Designing a nanobody against a Megasphaera DUF1492 domain-containing protein

The target is a DUF1492 domain-containing protein from Megasphaera: MTATEYLESIRRLDVRLRMKEKERACVEQDICSIQAIDYSKDHVSGTHTADIADKITRLDDIIAEIEREWDELINRRAAARRLIRTMPDGIGQELLIAVYVRARDIHEVADDMHVSRSQFYRMRMAAIQEFAPYYHKLGQIGTP

The starting nanobody, numbered sequentially rather than by an antibody scheme, is: EVQLVESGGGLVQAGGSLRLSCVASGINLGNNVLAWYRQPPGNERDWVATIDFTSAYYADSVKGRFTVSRDNAKNTLYLQMNSLEPEDTATYYCWDDNTDIWGQGTLVTVSS

In silico complex, binder last:
């Protein structure tokens, strides 16, 4: 696994979790909407009850997925922070922490650094290249 | 008023392609995290794809078949859908994470 693939895998998991949290919110809103309809309408068949049960099952599944992936993400962020901190102090280290450990919006990080998009990409590539020897040496040795 | 309007849905045969568009008004999309979700008939909204400032991310079920992109000059988010399957049948919604605003949706039906 390359240093780039390692860092991107952490960001990919973070994005997936944020999108799953939005899925959770959507299912919760759907349940509330169905319950409001049931109270405001004449007697309906058991179809609404079955629909609510299916949605509750989906919600439980989403919550279980989020909990498992959240624990994984926390562990990966902690490991990545330790590896990145073995690099010399500097802008490369701080960029990698902001993007891959704190999972900040890349546009927001570039704006805070007062750099263009193309400058940011070059800085990120340089930071990953600086990180790679530390990742390959210490990441392989330091893994219990 | 901030609005997102999806278009490009329709009926397509399995194996076919469609390109969805989401045009924004009242906001500038270029700085936002944007996503596509889909809601199959009788089911929940599922995440499909996300684009941030620099990178695109995909649900496992669509990876390699779908491509999300944006055109900041047109203030538009796109979803190119290739190798469509019947399970891709859904109403597709665009969503802006920054404003938490949804579009009205565009229906995609994939027949066998």
């Amino acid at each position: 696994m390359t240093a780039t693939e390692y860092l991107e895998s952490i960001r990919r998991l973070d994005v997936r979790l944020r999108m799953k949290e939005k899925e959770r919110a959507c299912v919760e809103q759907d349940i509330c909407s169905i319950q409001a309809i049931d109270y405001s309408k004449d007697h309906v068949s058991g179809t609404h009850t079955a629909d609510i049960a299916d949605k509750i099952t989906r919600l439980d599944d989403i919550i279980a997925e989020i909990e498992r992936e959240w624990d994984e993400l926390i562990n990966r962020r902690a490991a990545a922070r330790r590896l990145i901190r073995t690099m010399p102090d500097g802008i490369g280290q701080e960029l990698l922490i902001a993007v891959y450990v704190r999972a900040r919006d890349i546009h927001e990080v570039a704006d805070d650094m007062h750099v263009s998009r193309s400058q940011f990409y070059r800085m990120r590539m340089a930071a990953i290249q600086e990180f790679a020897p530390y990742y390959h040496k210490l990441g392989q040795i330091g893994t219990p | 008023e901030v609005q997102l309007v999806e278009s490009g849905g329709g009926l397509v045969q399995a194996g076919g392609s469609l390109r969805l568009s989401c045009v924004a008004s009242g906001i500038n999309l270029g700085n936002n995290v944007l996503a596509w979700y889909r809601q199959p008939p009788g089911n929940e909204r599922d995440w499909v794809a996300t684009i941030d400032f620099t990178s695109a991310y995909y649900a496992d079920s669509v990876k390699g078949r779908f491509t999300v992109s944006r055109d900041n000059a047109k203030n538009t988010l796109y979803l190119q859908m290739n190798s469509l399957e019947p399970e891709d049948t859904a109403t597709y919604y665009c969503w802006d994470d920054n404003t938490d605003i949804w579009g009205q949706g565009t229906l995609v039906t994939v027949s066998s």

Every structure and binding outcome here is computed, and none is measured.

Q: Binder Asn31, in CDR1, only grazes target Asp105 and His107. Would you keep the p.Asn31Gly mutant or drop it?

A: Keep it; predicted binding improves greatly, and it becomes the parent. Gly31 itself makes little contact, but the neighbouring Gly30 backbone gains a hydrogen bond to target His107, while some packing is lost elsewhere. Glycine's flexibility may help the loop settle.

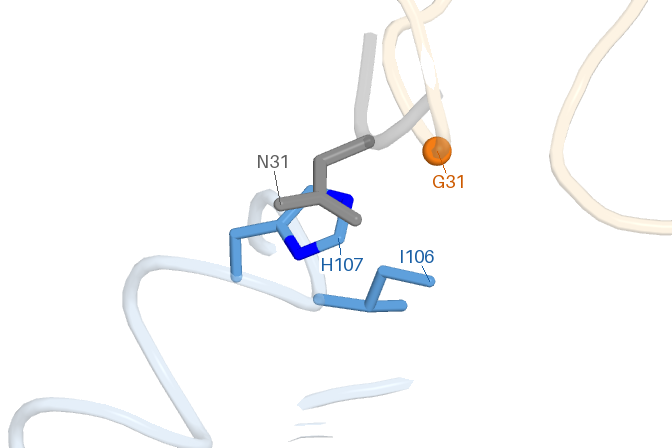
The p.Asn31Gly site near target Ile106 and His107, with the old side chain overlaid in gray, the new residue in orange and target residues in blue. Only one of the repeated predictions is pictured each time, with dashes for its possible hydrogen bonds; a bond that most other predictions lack is treated as absent in the text.

Q: Binder Phe53, in CDR2, rests against target Ile106, Tyr121 and Arg124. Does p.Phe53Trp do anything to predicted binding?

A: Yes, it weakens it sharply in the prediction. Trp53 reaches target Arg117 and Phe120 but leaves Arg124, and binder Gly30 loses its hydrogen bond. The larger ring probably fits only by disturbing its surroundings.

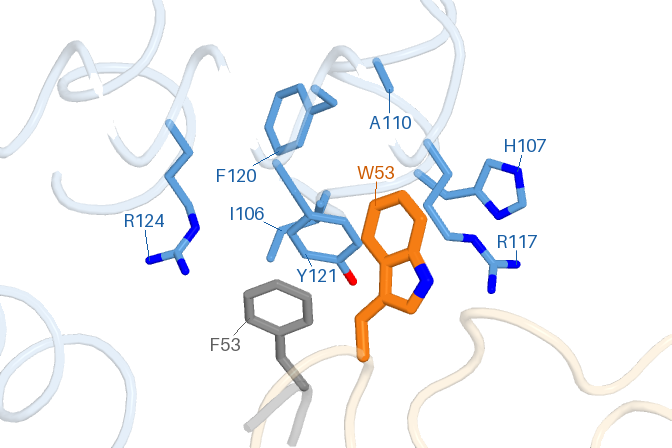
The p.Phe53Trp replacement among target Ile106, Arg117, Phe120, Tyr121 and Arg124.

Q: Consider p.Asn32Tyr, at a CDR1 residue that brushes target His107. Does it raise, lower or preserve predicted binding?

A: It lowers it greatly. Tyr32 finds no lasting partner, and binder Phe53 loses target Arg124 despite gains elsewhere. Tyrosine may unsettle the neighbouring loops.

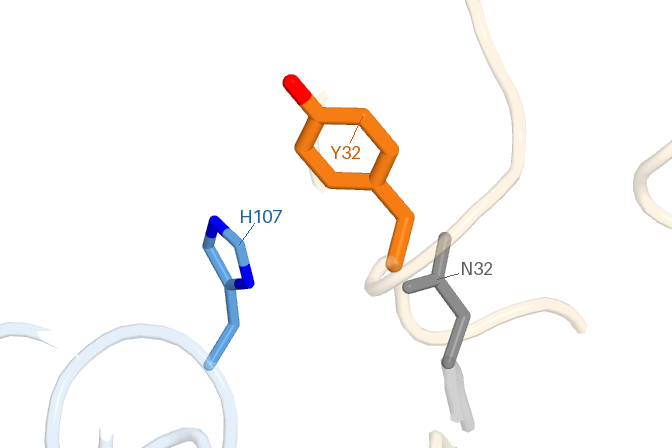
The p.Asn32Tyr replacement beside target His107.

Q: In CDR1, Asn28 has no stable contact and Asn32 brushes target His107. In CDR3, Asp97 and Asp100 form salt bridges with target Arg18 and Lys22, respectively. Would you keep p.Asn28Gly + p.Asn32Tyr + p.Asp97Asn + p.Asp100Glu?

A: Drop it; predicted binding suffers badly, and no reliable pose emerges. Tyr32 is already costly alone, and removing the charge at 97 may add to the damage.

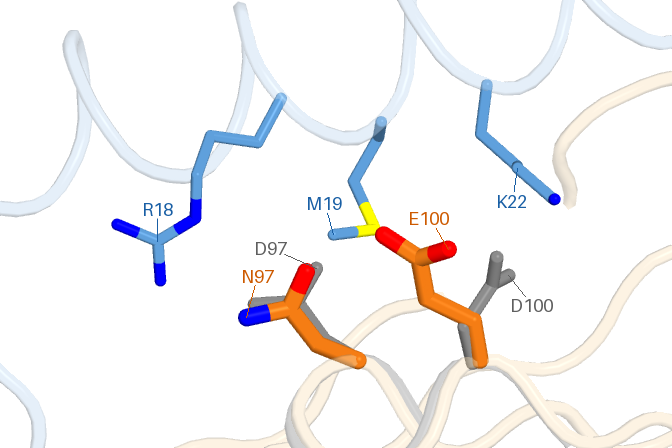
The p.Asp97Asn + p.Asp100Glu replacements, overlaid on the parent's pose near target Arg18, Met19 and Lys22.

Q: Binder Tyr57, in CDR2, lies along a target helix at Arg12, Val15 and Arg16. Does p.Tyr57Asn make any difference?

A: Yes, modelled binding is much weaker, and the nanobody's placement becomes uncertain. Asparagine is probably too short to cover this stretch of helix.

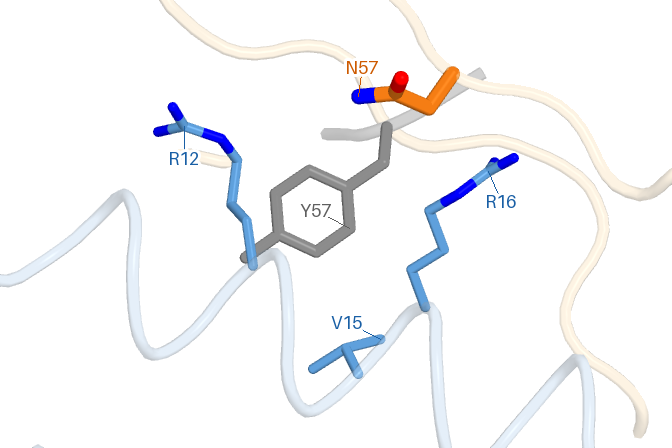
The p.Tyr57Asn replacement beside target Arg12, Val15 and Arg16.

Q: Consider p.Phe53Tyr + p.Asp100Glu, changing the ring against target Ile106, Tyr121 and Arg124 and the acid paired with target Lys22. Does predicted binding rise, fall or hold?

A: It falls steeply. Tyr53 loses target Ile106, and Glu100 loses the salt bridge. Both replacements look conservative, yet either could be responsible.

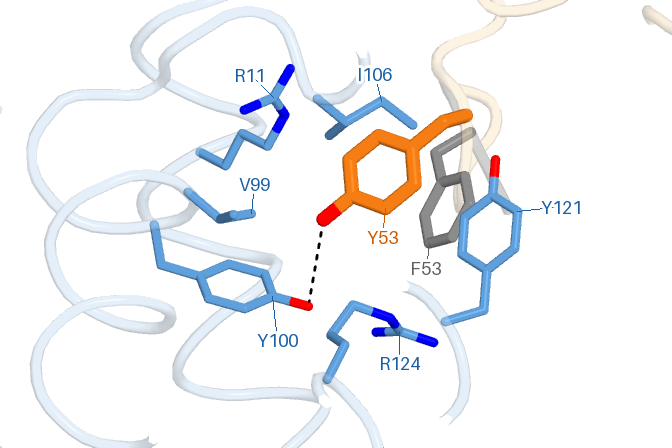
The p.Phe53Tyr replacement among target Val99, Ile106, Tyr121 and Arg124.

Q: Binder Thr50, in CDR2, sits against target Met19. Would you keep p.Thr50Ile or drop it?

A: Drop it; predicted binding suffers greatly, with no dependable pose. A hydrophobic side chain might seem to suit methionine, but there may be no room for a larger one.

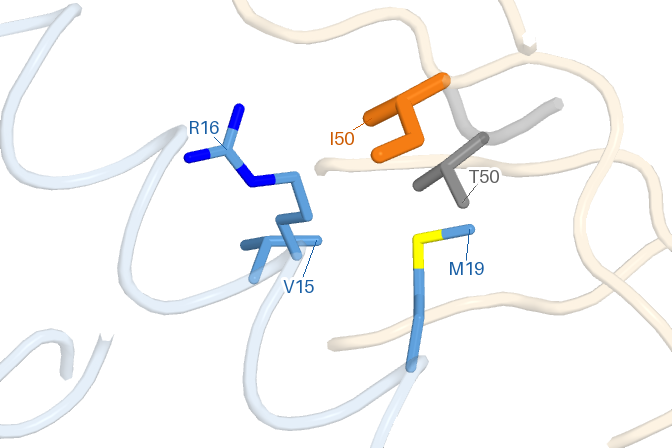
The p.Thr50Ile replacement near target Val15, Arg16 and Met19.

Q: Binder Gly31 skims target residues 105 to 107. Binder Thr50, Trp95 and Asp97 surround target Met19, with Trp95 also meeting target Lys22 and Asp97 target Arg18. Does p.Gly31Phe + p.Thr50Met + p.Trp95Ile + p.Asp97Trp change anything?

A: Yes, computed binding weakens severely, and no convincing complex forms. Reshaping the packing around Met19 while removing a salt bridge is a plausible cause, though no single replacement can be blamed.

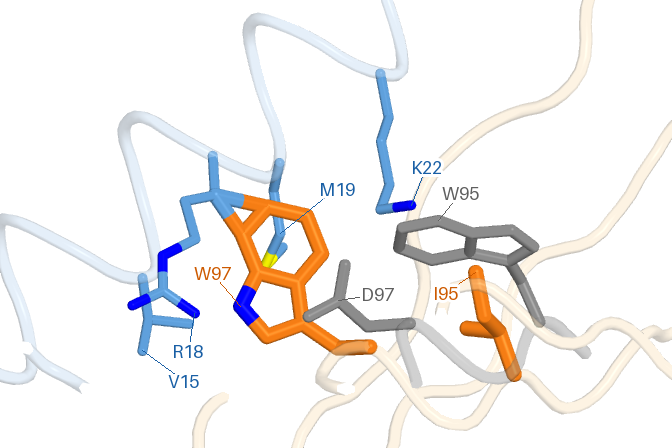
The p.Trp95Ile + p.Asp97Trp replacements near target Val15, Arg18, Met19 and Lys22.

Q: Consider p.Val33Leu, at a CDR1 residue in faint contact with target Arg11, Val15, Arg18 and Met19. Does it raise, lower or preserve predicted binding?

A: It lowers it. Leu33 packs against target Arg18 and Met19, and other packing appears, although binder Arg45 loses target Cys26. The contacts do not readily explain the decline.

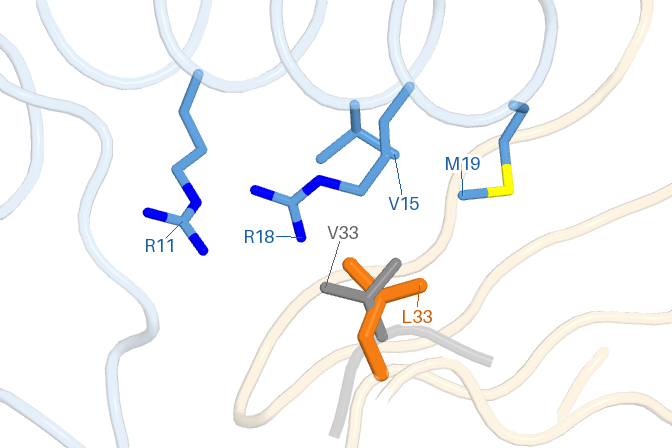
The p.Val33Leu replacement facing target Arg11, Val15, Arg18 and Met19.

Q: Binder Tyr58, in CDR2, only just reaches target Arg16. Would you keep p.Tyr58Leu or drop it?

A: Either way; predicted binding hardly shifts, and the parent stays. Leu58 makes no consistent contact, suggesting that this position contributes little.

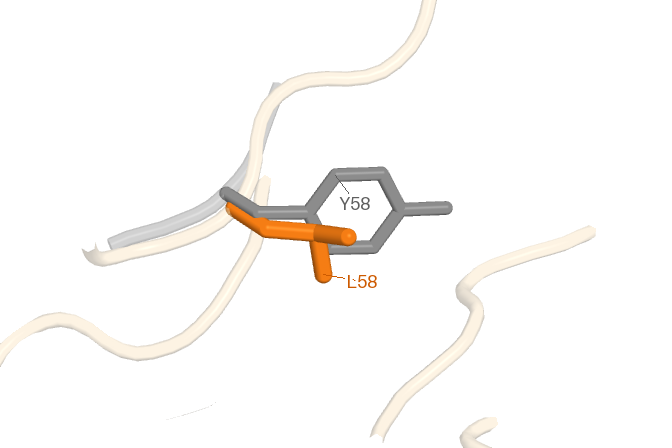
The p.Tyr58Leu replacement, with no target residue close enough to draw.

Q: Binder Gly30 hydrogen-bonds to target His107, with Gly31 skimming the surface alongside. Binder Asp52 pairs with target Arg11, and Phe53 meets target Ile106, Tyr121 and Arg124. Does p.Gly30Ser + p.Gly31Asn + p.Asp52Asn + p.Phe53Gln have any effect?

A: Yes, predicted binding is far weaker, and the pose is unresolved. The mutant undoes the helpful glycine at 31 and removes both a charge and a ring, all of which may matter.

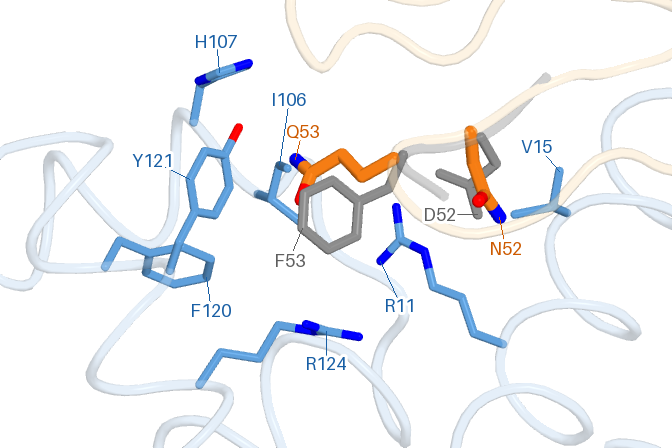
The p.Asp52Asn + p.Phe53Gln replacements, overlaid on the parent's pose near target Arg11, Ile106, Tyr121 and Arg124.

Q: Consider p.Gly31Ala + p.Asp100Met, changing the glycine near target Ile106 and the acid paired with target Lys22. Does predicted binding rise, fall or hold?

A: It falls a long way, leaving no trustworthy pose. Methionine cannot form the salt bridge and alanine may restrict the loop, but their effects cannot be separated.

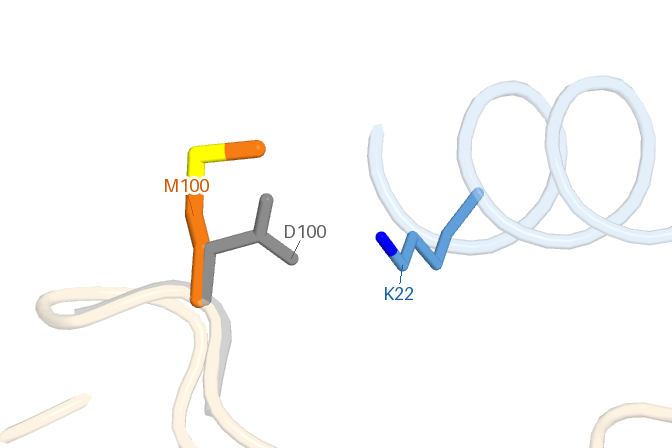
The p.Asp100Met replacement, overlaid on the parent's pose beside target Lys22.

Q: Binder Asn28 has no regular partner, and Gly31 lightly touches target Asp105, Ile106 and His107. Would you keep p.Asn28Asp + p.Gly31Asp or drop it?

A: Keep it; predicted binding improves, and this is the new parent. Asp31 packs against target Ile106, forms a salt bridge with Arg117 and hydrogen-bonds to Tyr121, while Asp28 only grazes Arg117. These gains apparently outweigh the loss of binder Gly30's hydrogen bond, although neither replacement is tested alone.

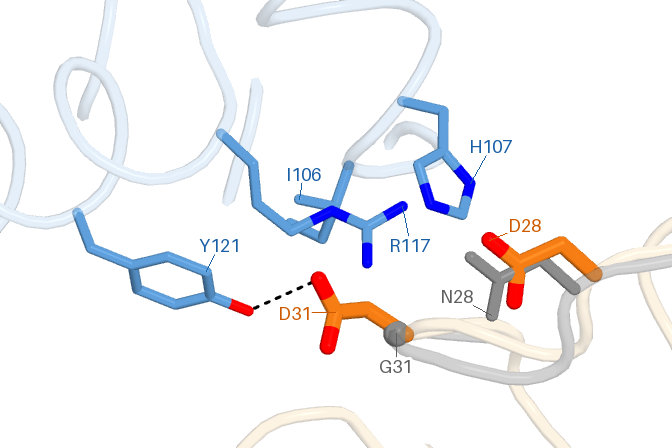
The p.Asn28Asp + p.Gly31Asp replacements near target Ile106, His107, Arg117 and Tyr121.

Q: In this parent, Asn32 hydrogen-bonds to target His107 and Thr54 to target Glu8. Binder Ser55 brushes that same Glu8, and Tyr57 rests on target Arg12 and Val15. Does p.Asn32Phe + p.Thr54Ile + p.Ser55Asp + p.Tyr57Gln do anything at all?

A: Yes, it strengthens predicted binding, and all four replacements enter the parent. Phe32 lies against target Asp105 and His107, and Ile54 against target Glu8, Arg11 and Arg12. Asp55 forms a salt bridge with Arg12, while Gln57 packs against that arginine and hydrogen-bonds to its backbone. Surrounding Arg12 probably helps, but the credit belongs to the group.

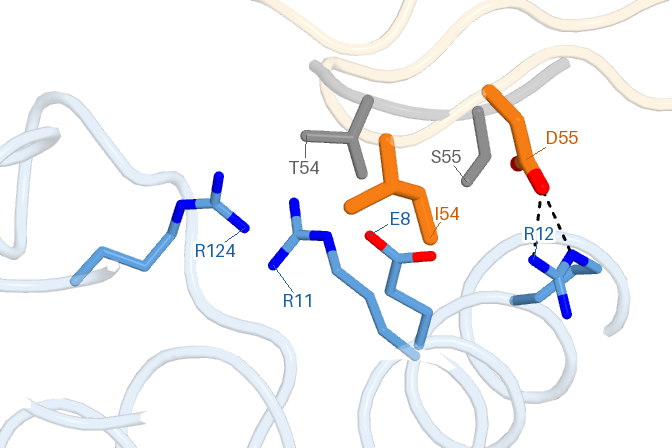
The p.Thr54Ile + p.Ser55Asp replacements near target Glu8, Arg11, Arg12 and Arg124.

Q: Consider p.Asp52Asn + p.Phe53Pro + p.Ile54Lys + p.Gln57Tyr. The first three positions all contact target Arg11, and Gln57 holds target Arg12. Does this raise, lower or preserve predicted binding?

A: It lowers it drastically, and the nanobody has no clear placement. Likely contributors are the lost salt bridge, the missing Phe53 ring and a new positive charge beside target arginines.

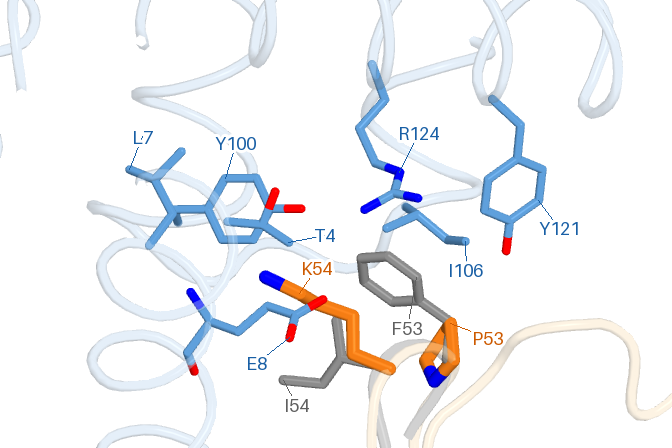
The p.Phe53Pro + p.Ile54Lys replacements, overlaid on the parent's pose near target Glu8, Ile106, Tyr121 and Arg124.

Q: Binder Phe53 now sits among target Arg11, Val99, Ile106, Tyr121 and Arg124. Would you keep p.Phe53Asp or drop it?

A: Drop it; predicted binding suffers heavily, with no settled pose. Despite the nearby arginines, this site seems to need hydrophobic packing that a small acid cannot supply.

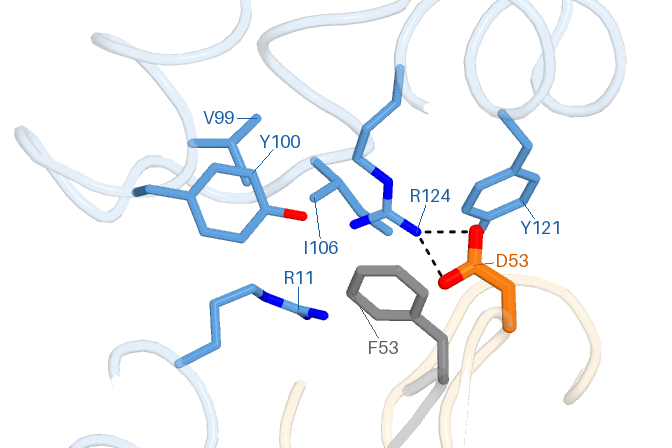
The p.Phe53Asp replacement among target Arg11, Val99, Ile106, Tyr121 and Arg124.

Q: Binder Asp97 pairs with target Arg18 and leans on Met19. Does p.Asp97Glu do anything to predicted binding?

A: Yes, it is expected to weaken it greatly, and the pose becomes unreliable. The charge is unchanged, so the extra methylene probably misplaces the carboxylate or crowds the site.

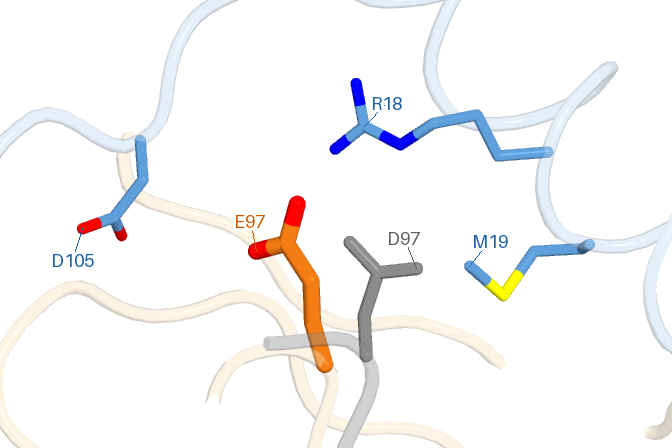
The p.Asp97Glu replacement, overlaid on the parent's pose near target Arg18, Met19 and Asp105.

The best design, predicted to bind far better than the start and with a confidently modelled interface, carries p.Asn28Asp + p.Asn31Asp + p.Asn32Phe + p.Thr54Ile + p.Ser55Asp + p.Tyr57Gln: EVQLVESGGGLVQAGGSLRLSCVASGIDLGDFVLAWYRQPPGNERDWVATIDFIDAQYADSVKGRFTVSRDNAKNTLYLQMNSLEPEDTATYYCWDDNTDIWGQGTLVTVSS

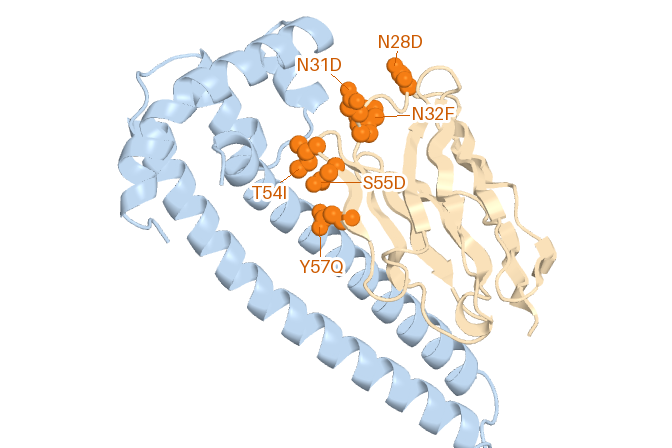
The final complex, with the target pale blue, the binder pale orange and side chains that differ from the start as orange spheres.

The predictions favor a binder that meets this target's positive charges with well-placed aspartates: Asp31 for target Arg117, Asp52 for Arg11, Asp55 for Arg12, Asp97 for Arg18 and Asp100 for Lys22. They also favor closely fitted packing, with binder Phe53 against target Val99, Ile106 and Tyr121, and the small Thr50 and aromatic Trp95 against target Met19. Hydrophobic Phe32 and Ile54 and polar Gln57 suit the binder as a set with Asp55. Its framework adds packing through Tyr37 and Trp47 and salt bridges through Glu44 and Asp46, though no mutant tests these.

The predictions disfavor tryptophan or aspartate at binder position 53, leucine at 33, isoleucine at 50 and glutamate at 97. Tyr32 and Asn57 also fare poorly, although their close relatives phenylalanine and glutamine appear in the best design. Against this target, similar chemistry seems not to be enough: side-chain length and shape must fit as well.